Student: Which surface of Streptococcus pyruvate kinase does this 64-residue minibinder cover?

The target sequence is MNKRVKIVATLGPAVEIRGGKKFGDDGYWGEKLDVEASAKNIAKLIEAGANTFRFNFSHGDHQEQGERMATVKLAEKLAGKKVRFPS

The starting binder is SPDEEIIDVDLDGPSATLTAPKLTPEPLRAFRRQVEVLAELGGKKPDPFRVDPKDPRRVRVDLA

A model of the two together, with the target as the first chain:
Amino acid sequence: MNKRVKIVATLGPAVEIRGGKKFGDDGYWGEKLDVEASAKNIAKLIEAGANTFRFNFSHGDHQEQGERMATVKLAEKLAGKKVRFPS
Amino acid sequence: SPDEEIIDVDLDGPSATLTAPKLTPEPLRAFRRQVEVLAELGGKKPDPFRVDPKDPRRVRVDLA
Repeated sequence: MNKRVKIVATLGPAVEIRGGKKFGDDGYWGEKLDVEASAKNIAKLIEAGANTFRFNFSHGDHQEQGERMATVKLAEKLAGKKVRFPS
Repeated sequence: SPDEEIIDVDLDGPSATLTAPKLTPEPLRAFRRQVEVLAELGGKKPDPFRVDPKDPRRVRVDLA
């Protein structure tokens, strides 16, 4: 029986760009999520095999969580692959 | 469903942490590809990852 490799990524600042800034840059948390730039980073993980994503609800309001979902959907489009979300 | 080899990637920090319950050939190859991407995102050369000798299931990649 072939085993499947499941790569579960919990989204967070390590791949999220805000106002053109990376995590650790001065003022990072004061900027809005950059959906396009963040999606490019996430797409590279998808291309490398990441296939399941979890959201971290500890940061951001309801609107920002919607932007994170849009970011993953754009990343799917960029990578040409669908991903899963755990229930 | 059948048993799965699971690699957890925690992206919620100044570094990314990758954890695999086993480092058998197929999971290890998948793990390496993720480490290489994360290293590149952090502005580092894509190097073979080095598993911590004290915790062989865990690799940290500094992104800041």

Tutor: It covers the target's strand from K6 to T10, the residues on either side, and a helix bearing N41, K44, L45 and A48. The binder's first strand pairs with that strand through backbone hydrogen bonds, while its first helix lies against the target helix. Every structure and outcome here is computed, with no laboratory measurement behind it.

Student: Say we put V to Q at position 37 into the binder. Gain, loss or no real change?

Tutor: A large predicted loss. In the parent, meaning the best design so far, V37 sits on the binder's helix against target K44 and L45. The mutant cannot be placed on the target with confidence. A longer, polar side chain probably suits this greasy patch poorly.

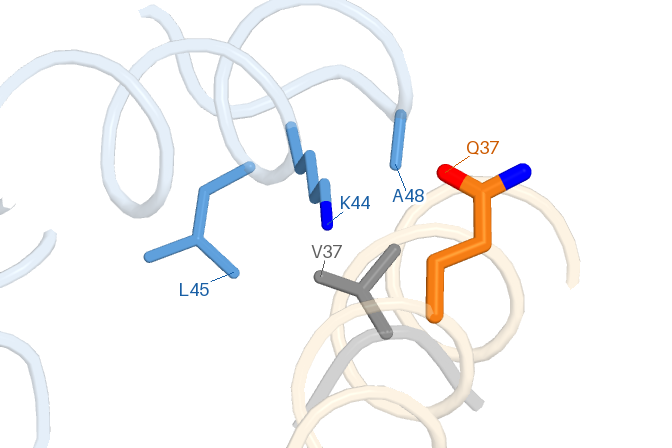
V to Q at position 37, laid onto the parent's pose, with the old side chain gray, the new one orange, and target K44, L45 and A48 blue. In every panel, a dashed line is a polar contact in that particular model; the text follows the consensus of the predictions, so the two can differ.

Student: Should I worry about I to K at position 6?

Tutor: Yes, binding is predicted to worsen. I6, on the binder's strand, only grazes target K6 and V8. Lysine makes fuller contact with both, but packing on target A9, A14 and F23 disappears elsewhere. A positive charge beside the target's own lysine may unsettle the pairing.

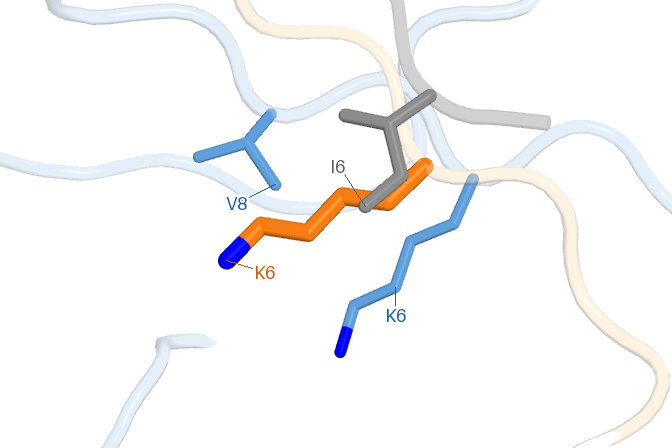
I to K at position 6, beside target K6 and V8.

Student: Should Q to R at position 34 be avoided?

Tutor: Yes, predicted binding drops sharply. From the binder's helix, Q34 rests on target I7 and A48 and hydrogen-bonds to the backbone of target L45 and A48. Arginine leaves no reliable bound arrangement, perhaps because its longer, charged side chain cannot fit where the neutral amide does.

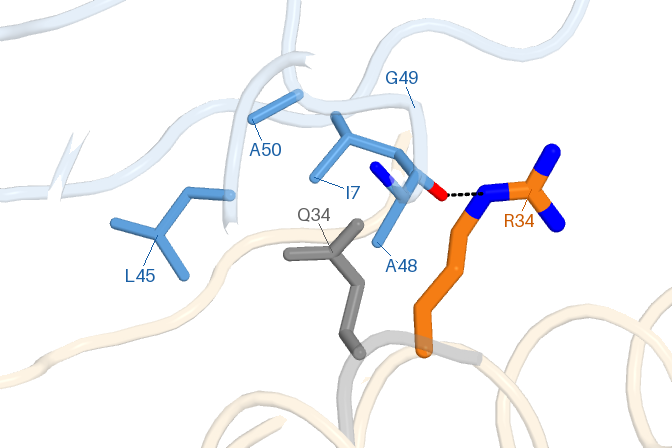
Q to R at position 34, with target I7, L45, A48, G49 and A50.

Student: Is the mutant with I to P at position 7 worth pursuing?

Tutor: No, it is predicted to bind far worse. Proline keeps this strand position's packing on target V5 and I7 and its backbone bond to target V8. However, it has no amide hydrogen to donate, and the bond to target K6 goes. Binder E5 also loses its backbone bonds, which suggests that this end of the pairing frays.

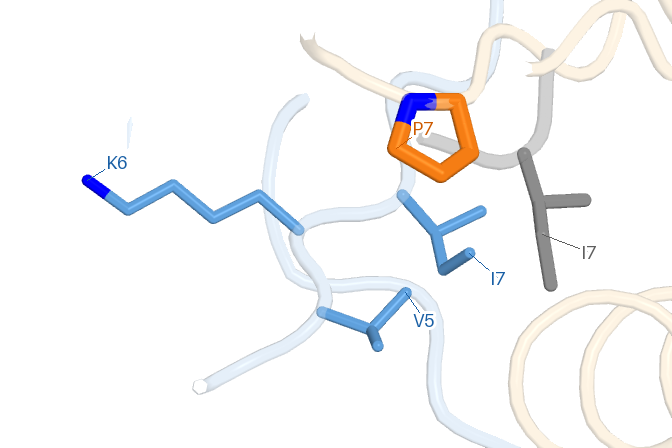
I to P at position 7, against target V5, K6 and I7.

Student: Suppose P to N at position 27 were present. Would the binder be poorer?

Tutor: No, it is modelled as about equally good. Either residue at this helix position leans on target V5. Binder E26 loses its contact with V5, and binder E5 its backbone bond to target R4, apparently at little cost.

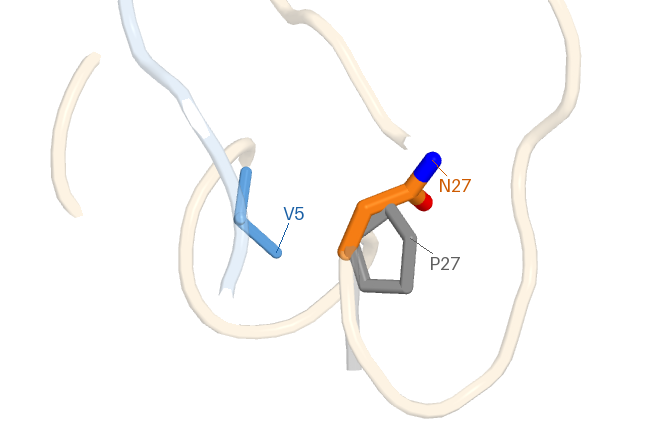
P to N at position 27, next to target V5.

Student: Say we introduce R to F at position 33. Does binding gain, lose or hold steady?

Tutor: It loses heavily in the prediction. R33 reaches from the binder's helix to hydrogen-bond with the backbone of target A48, whereas phenylalanine has no side-chain donor and merely brushes it. That bond may matter in this parent, although contacts also shift along the strand and loop, so the cause is uncertain.

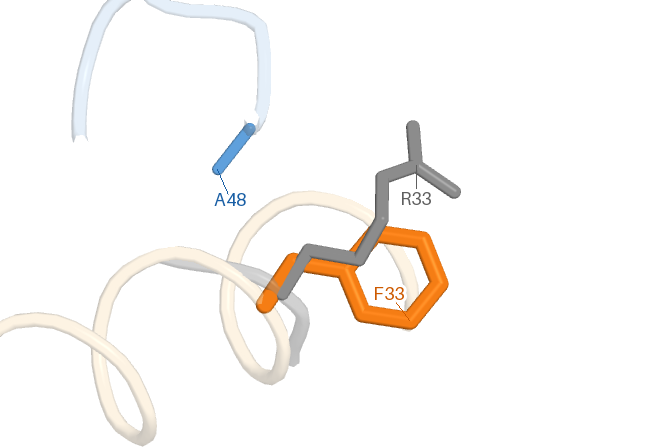
R to F at position 33, near target A48.

Student: I'm worried that V to A at position 9 might harm binding. Should I be?

Tutor: Yes, weaker binding is expected. Alanine preserves the strand's backbone bonds to target V8 and T10 but gives up valine's packing on target A9, and binder L11 loses contact with target T10 and L11. Some new contacts form elsewhere, yet a methyl group seems too small to fill this space.

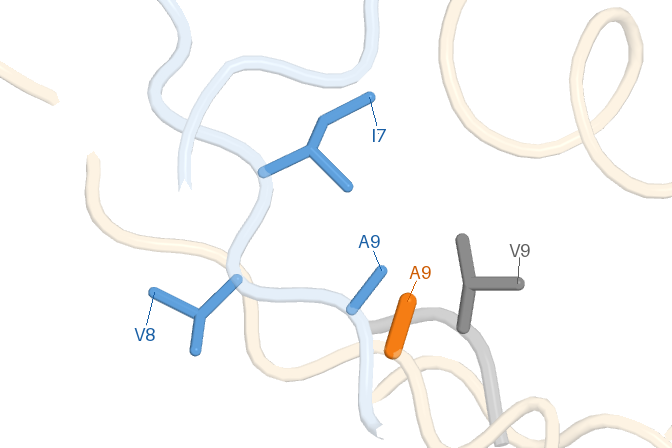
V to A at position 9, alongside target I7, V8 and A9.

Student: Is L to I at position 41 a substitution to avoid?

Tutor: No, it boosts predicted binding, and this mutant becomes the parent. L41, on the binder's helix, touches target N41, and isoleucine keeps that contact while adding target V15. Branching closer to the backbone may present the same hydrophobic bulk at a better angle. Binder D12 also gains a backbone bond to target T10, while binder R33 loses its bond to target A48, so that bond appears dispensable here.

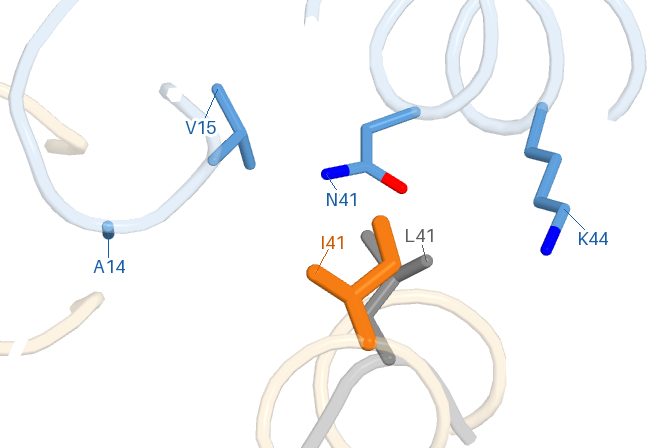
L to I at position 41, among target A14, V15, N41 and K44.

Student: Is I to M at position 7 worth taking further?

Tutor: No, its computed binding is worse than the new parent's. The backbone bonds to target K6 and V8 survive, as does packing on target I7, but contact with target V5 is lost. Branched isoleucine probably fills this site and supports a strand better than flexible methionine.

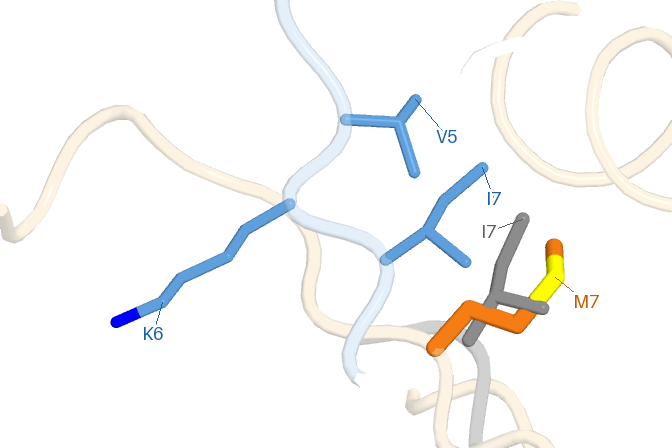
I to M at position 7, with target V5, K6 and I7.

Student: With E to L at position 5, would this be a poorer binder?

Tutor: Yes, a poorer one by prediction. The backbone of E5, on the binder's strand, bonds to target R4 and K6. Leucine keeps only the K6 bond and settles against target V5, while binder I7 loses its own contact there. The new side chain may be competing with its neighbour for the same surface.

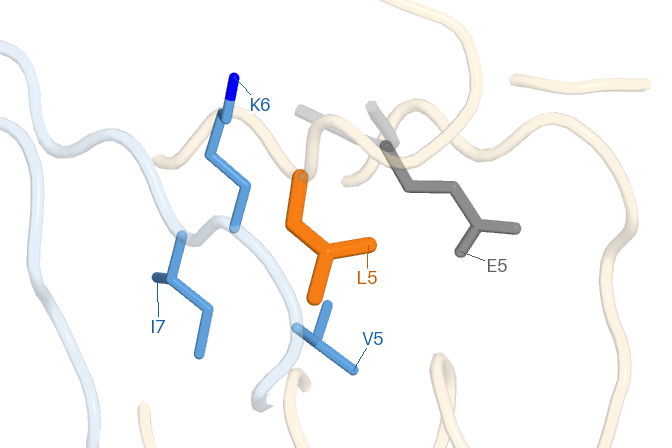
E to L at position 5, with the parent laid onto the mutant's pose near target V5, K6 and I7.

Student: Say we make G to A at position 13. Gain, loss or neither?

Tutor: A predicted gain, so A13 joins I41 in the parent. G13, in the binder's loop, skims target P13 and A14, and alanine has no lasting target contact at all. Its neighbours change, though: binder L11 gains target G12 and L45, and binder D12 trades target T10 and N56 for P13. Alanine restricts the backbone more than glycine, so it may help by shaping the loop.

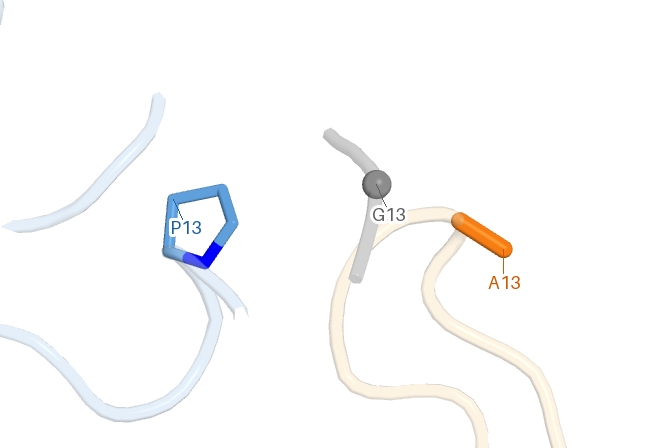
G to A at position 13, near target P13.

Student: Is there reason to worry about D to V at position 8?

Tutor: Yes, binding is predicted to worsen greatly. D8, on the binder's strand, hardly meets target V8, and valine makes only glancing contact with target V8 and R54. Binder D12 also slips off target P13. Removing a negative charge near R54 might hurt, but the contacts do not explain so large a loss.

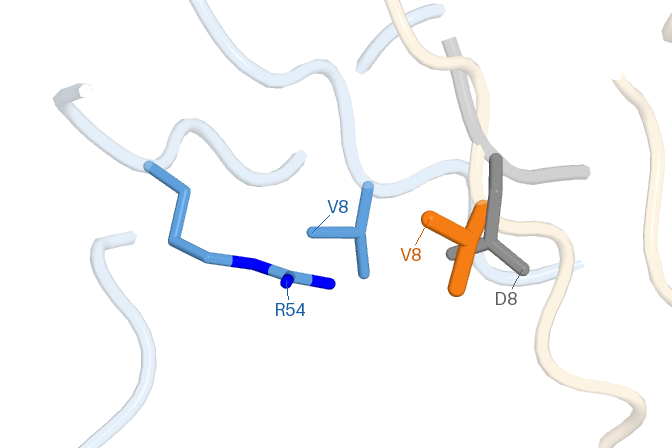
D to V at position 8, with target V8 and R54.

Student: Should we steer clear of V to F at position 37?

Tutor: Yes, modelled binding falls steeply. Phenylalanine lies against target K44 and L45 just as valine does, so the contacts alone give no reason. Together with the glutamine result, this suggests that the space between the helices needs something both compact and nonpolar.

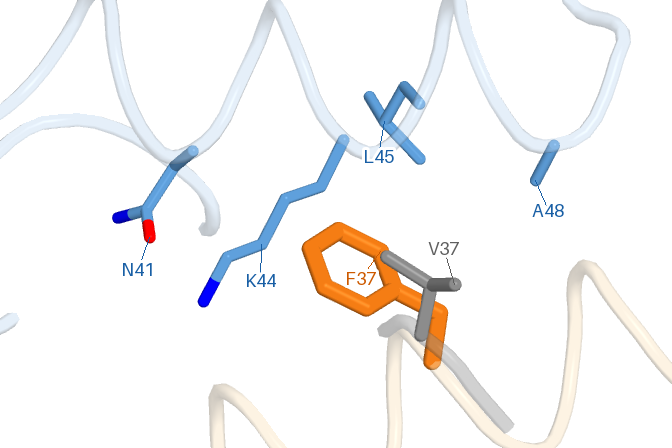
V to F at position 37, facing target N41, K44, L45 and A48.

Student: Does L to V at position 11 deserve pursuing?

Tutor: No, it is expected to bind much worse. In the parent's loop, L11 makes backbone bonds to target T10 and A14 and nestles among target T10, L11, G12, V15 and L45. Valine loses all of these and meets only target P13. It is probably too short to hold the loop in place.

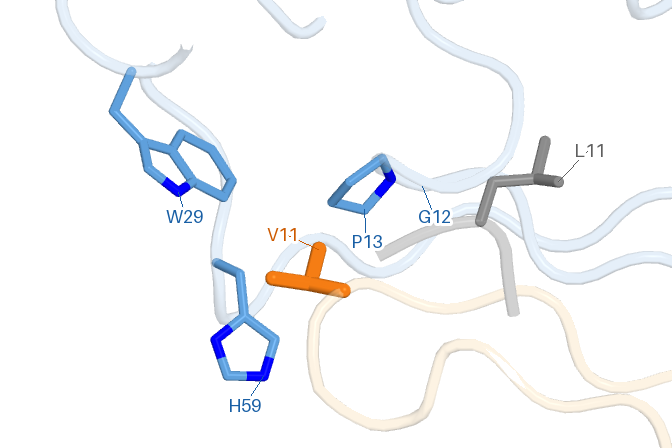
L to V at position 11, with the parent laid onto the mutant's pose near target G12, P13, W29 and H59.

Student: Suppose the binder carried D to T at position 3. Would it bind less well?

Tutor: No, predicted binding is about as before, and the parent stays. Neither residue makes steady contact with the target from this loop near the binder's N terminus, which probably explains the tolerance.

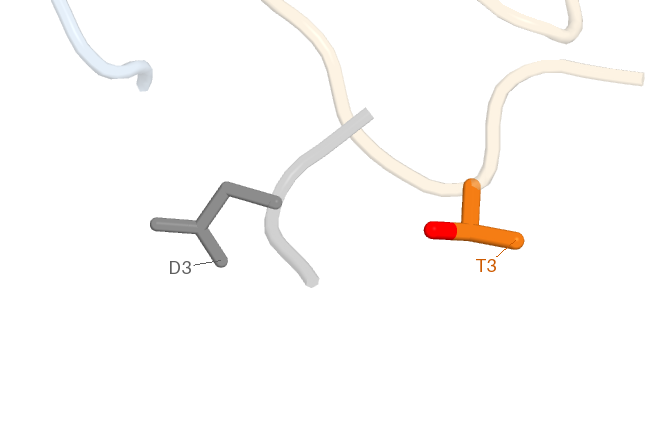
D to T at position 3, with the parent laid onto the mutant's pose and no target residue close enough to draw.

Student: Say we build in L to Q at position 11. Better, worse or much the same?

Tutor: Far worse, by prediction. Glutamine still touches target T10, L11 and G12 and adds target N56, but it loses target V15 and L45 along with the backbone bonds. New salt bridges, from binder D8 to target R54 and binder E40 to target K44, do not make up for it. Taken with valine, this implies that the site needs both leucine's reach and its hydrophobic tip.

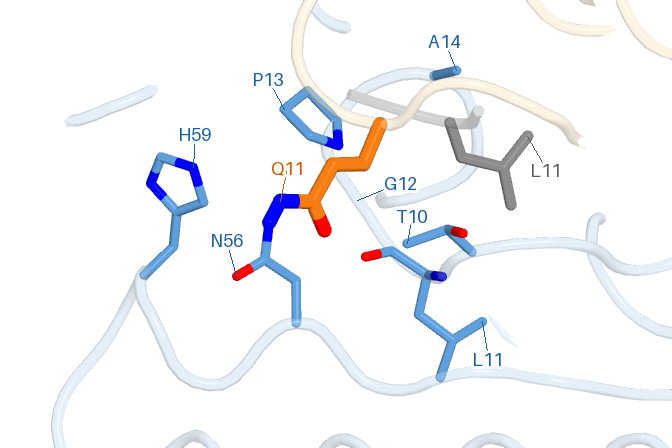
L to Q at position 11, with target T10 through A14, N56 and H59.

Student: Should I be concerned about A to W at position 30?

Tutor: No, it seems to leave predicted binding alone, and it is not carried forward. A30, on the binder's helix, just reaches target V5, while tryptophan spreads across target V5, A48 and G49. There appears to be room for a large ring, but extra contact need not bring a benefit.

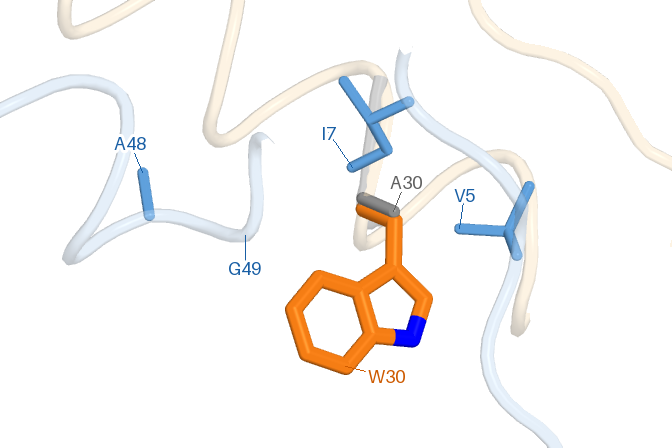
A to W at position 30, with target V5, I7, A48 and G49.

Student: Which design comes out best overall?

Tutor: The one combining L to I at position 41 with G to A at position 13. It is predicted to bind far better than the starting binder, and its interface is modelled with confidence.

Its sequence is SPDEEIIDVDLDAPSATLTAPKLTPEPLRAFRRQVEVLAEIGGKKPDPFRVDPKDPRRVRVDLA

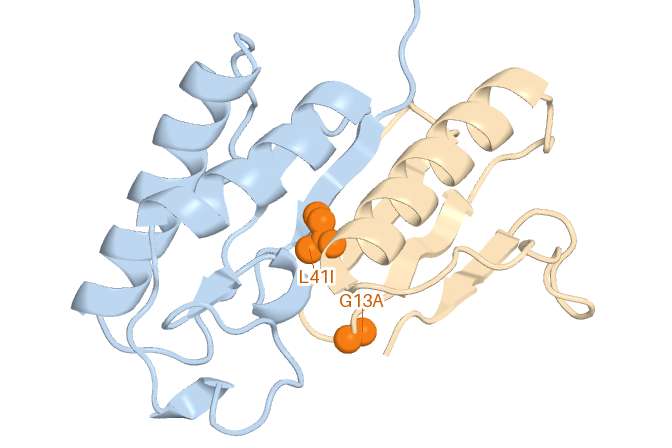
The whole final complex, with the target pale blue, the binder pale orange, and the changed side chains, binder A13 and I41, as orange spheres.

Student: So what does this target want from a binder?

Tutor: The predictions favor an unbroken backbone pairing from binder positions 5, 7, 9 and 11 to target K6, V8 and T10. Along it, they prefer isoleucine at 7 against target V5 and I7, valine at 9 against target A9, and leucine at 11 reaching target V15 and L45. Alanine beats glycine at 13, probably through the shape of the loop.

On the binder's helix, they favor glutamine at 34 to bond with the target backbone, compact valine at 37 against target K44 and L45, and isoleucine at 41 against target V15 and N41. Binder L38 also rests on target L45, though no mutant tests it. Positions 3, 27 and 30 tolerate the substitutions tried without gaining from them.

The predictions argue against proline or methionine at 7, a smaller side chain at 9, a shorter or polar one at 11, arginine at 34, and a bulky or polar one at 37. They also favor keeping binder E5, I6, D8 and R33 over the replacements tried, since even a side chain with little direct contact can be costly to change.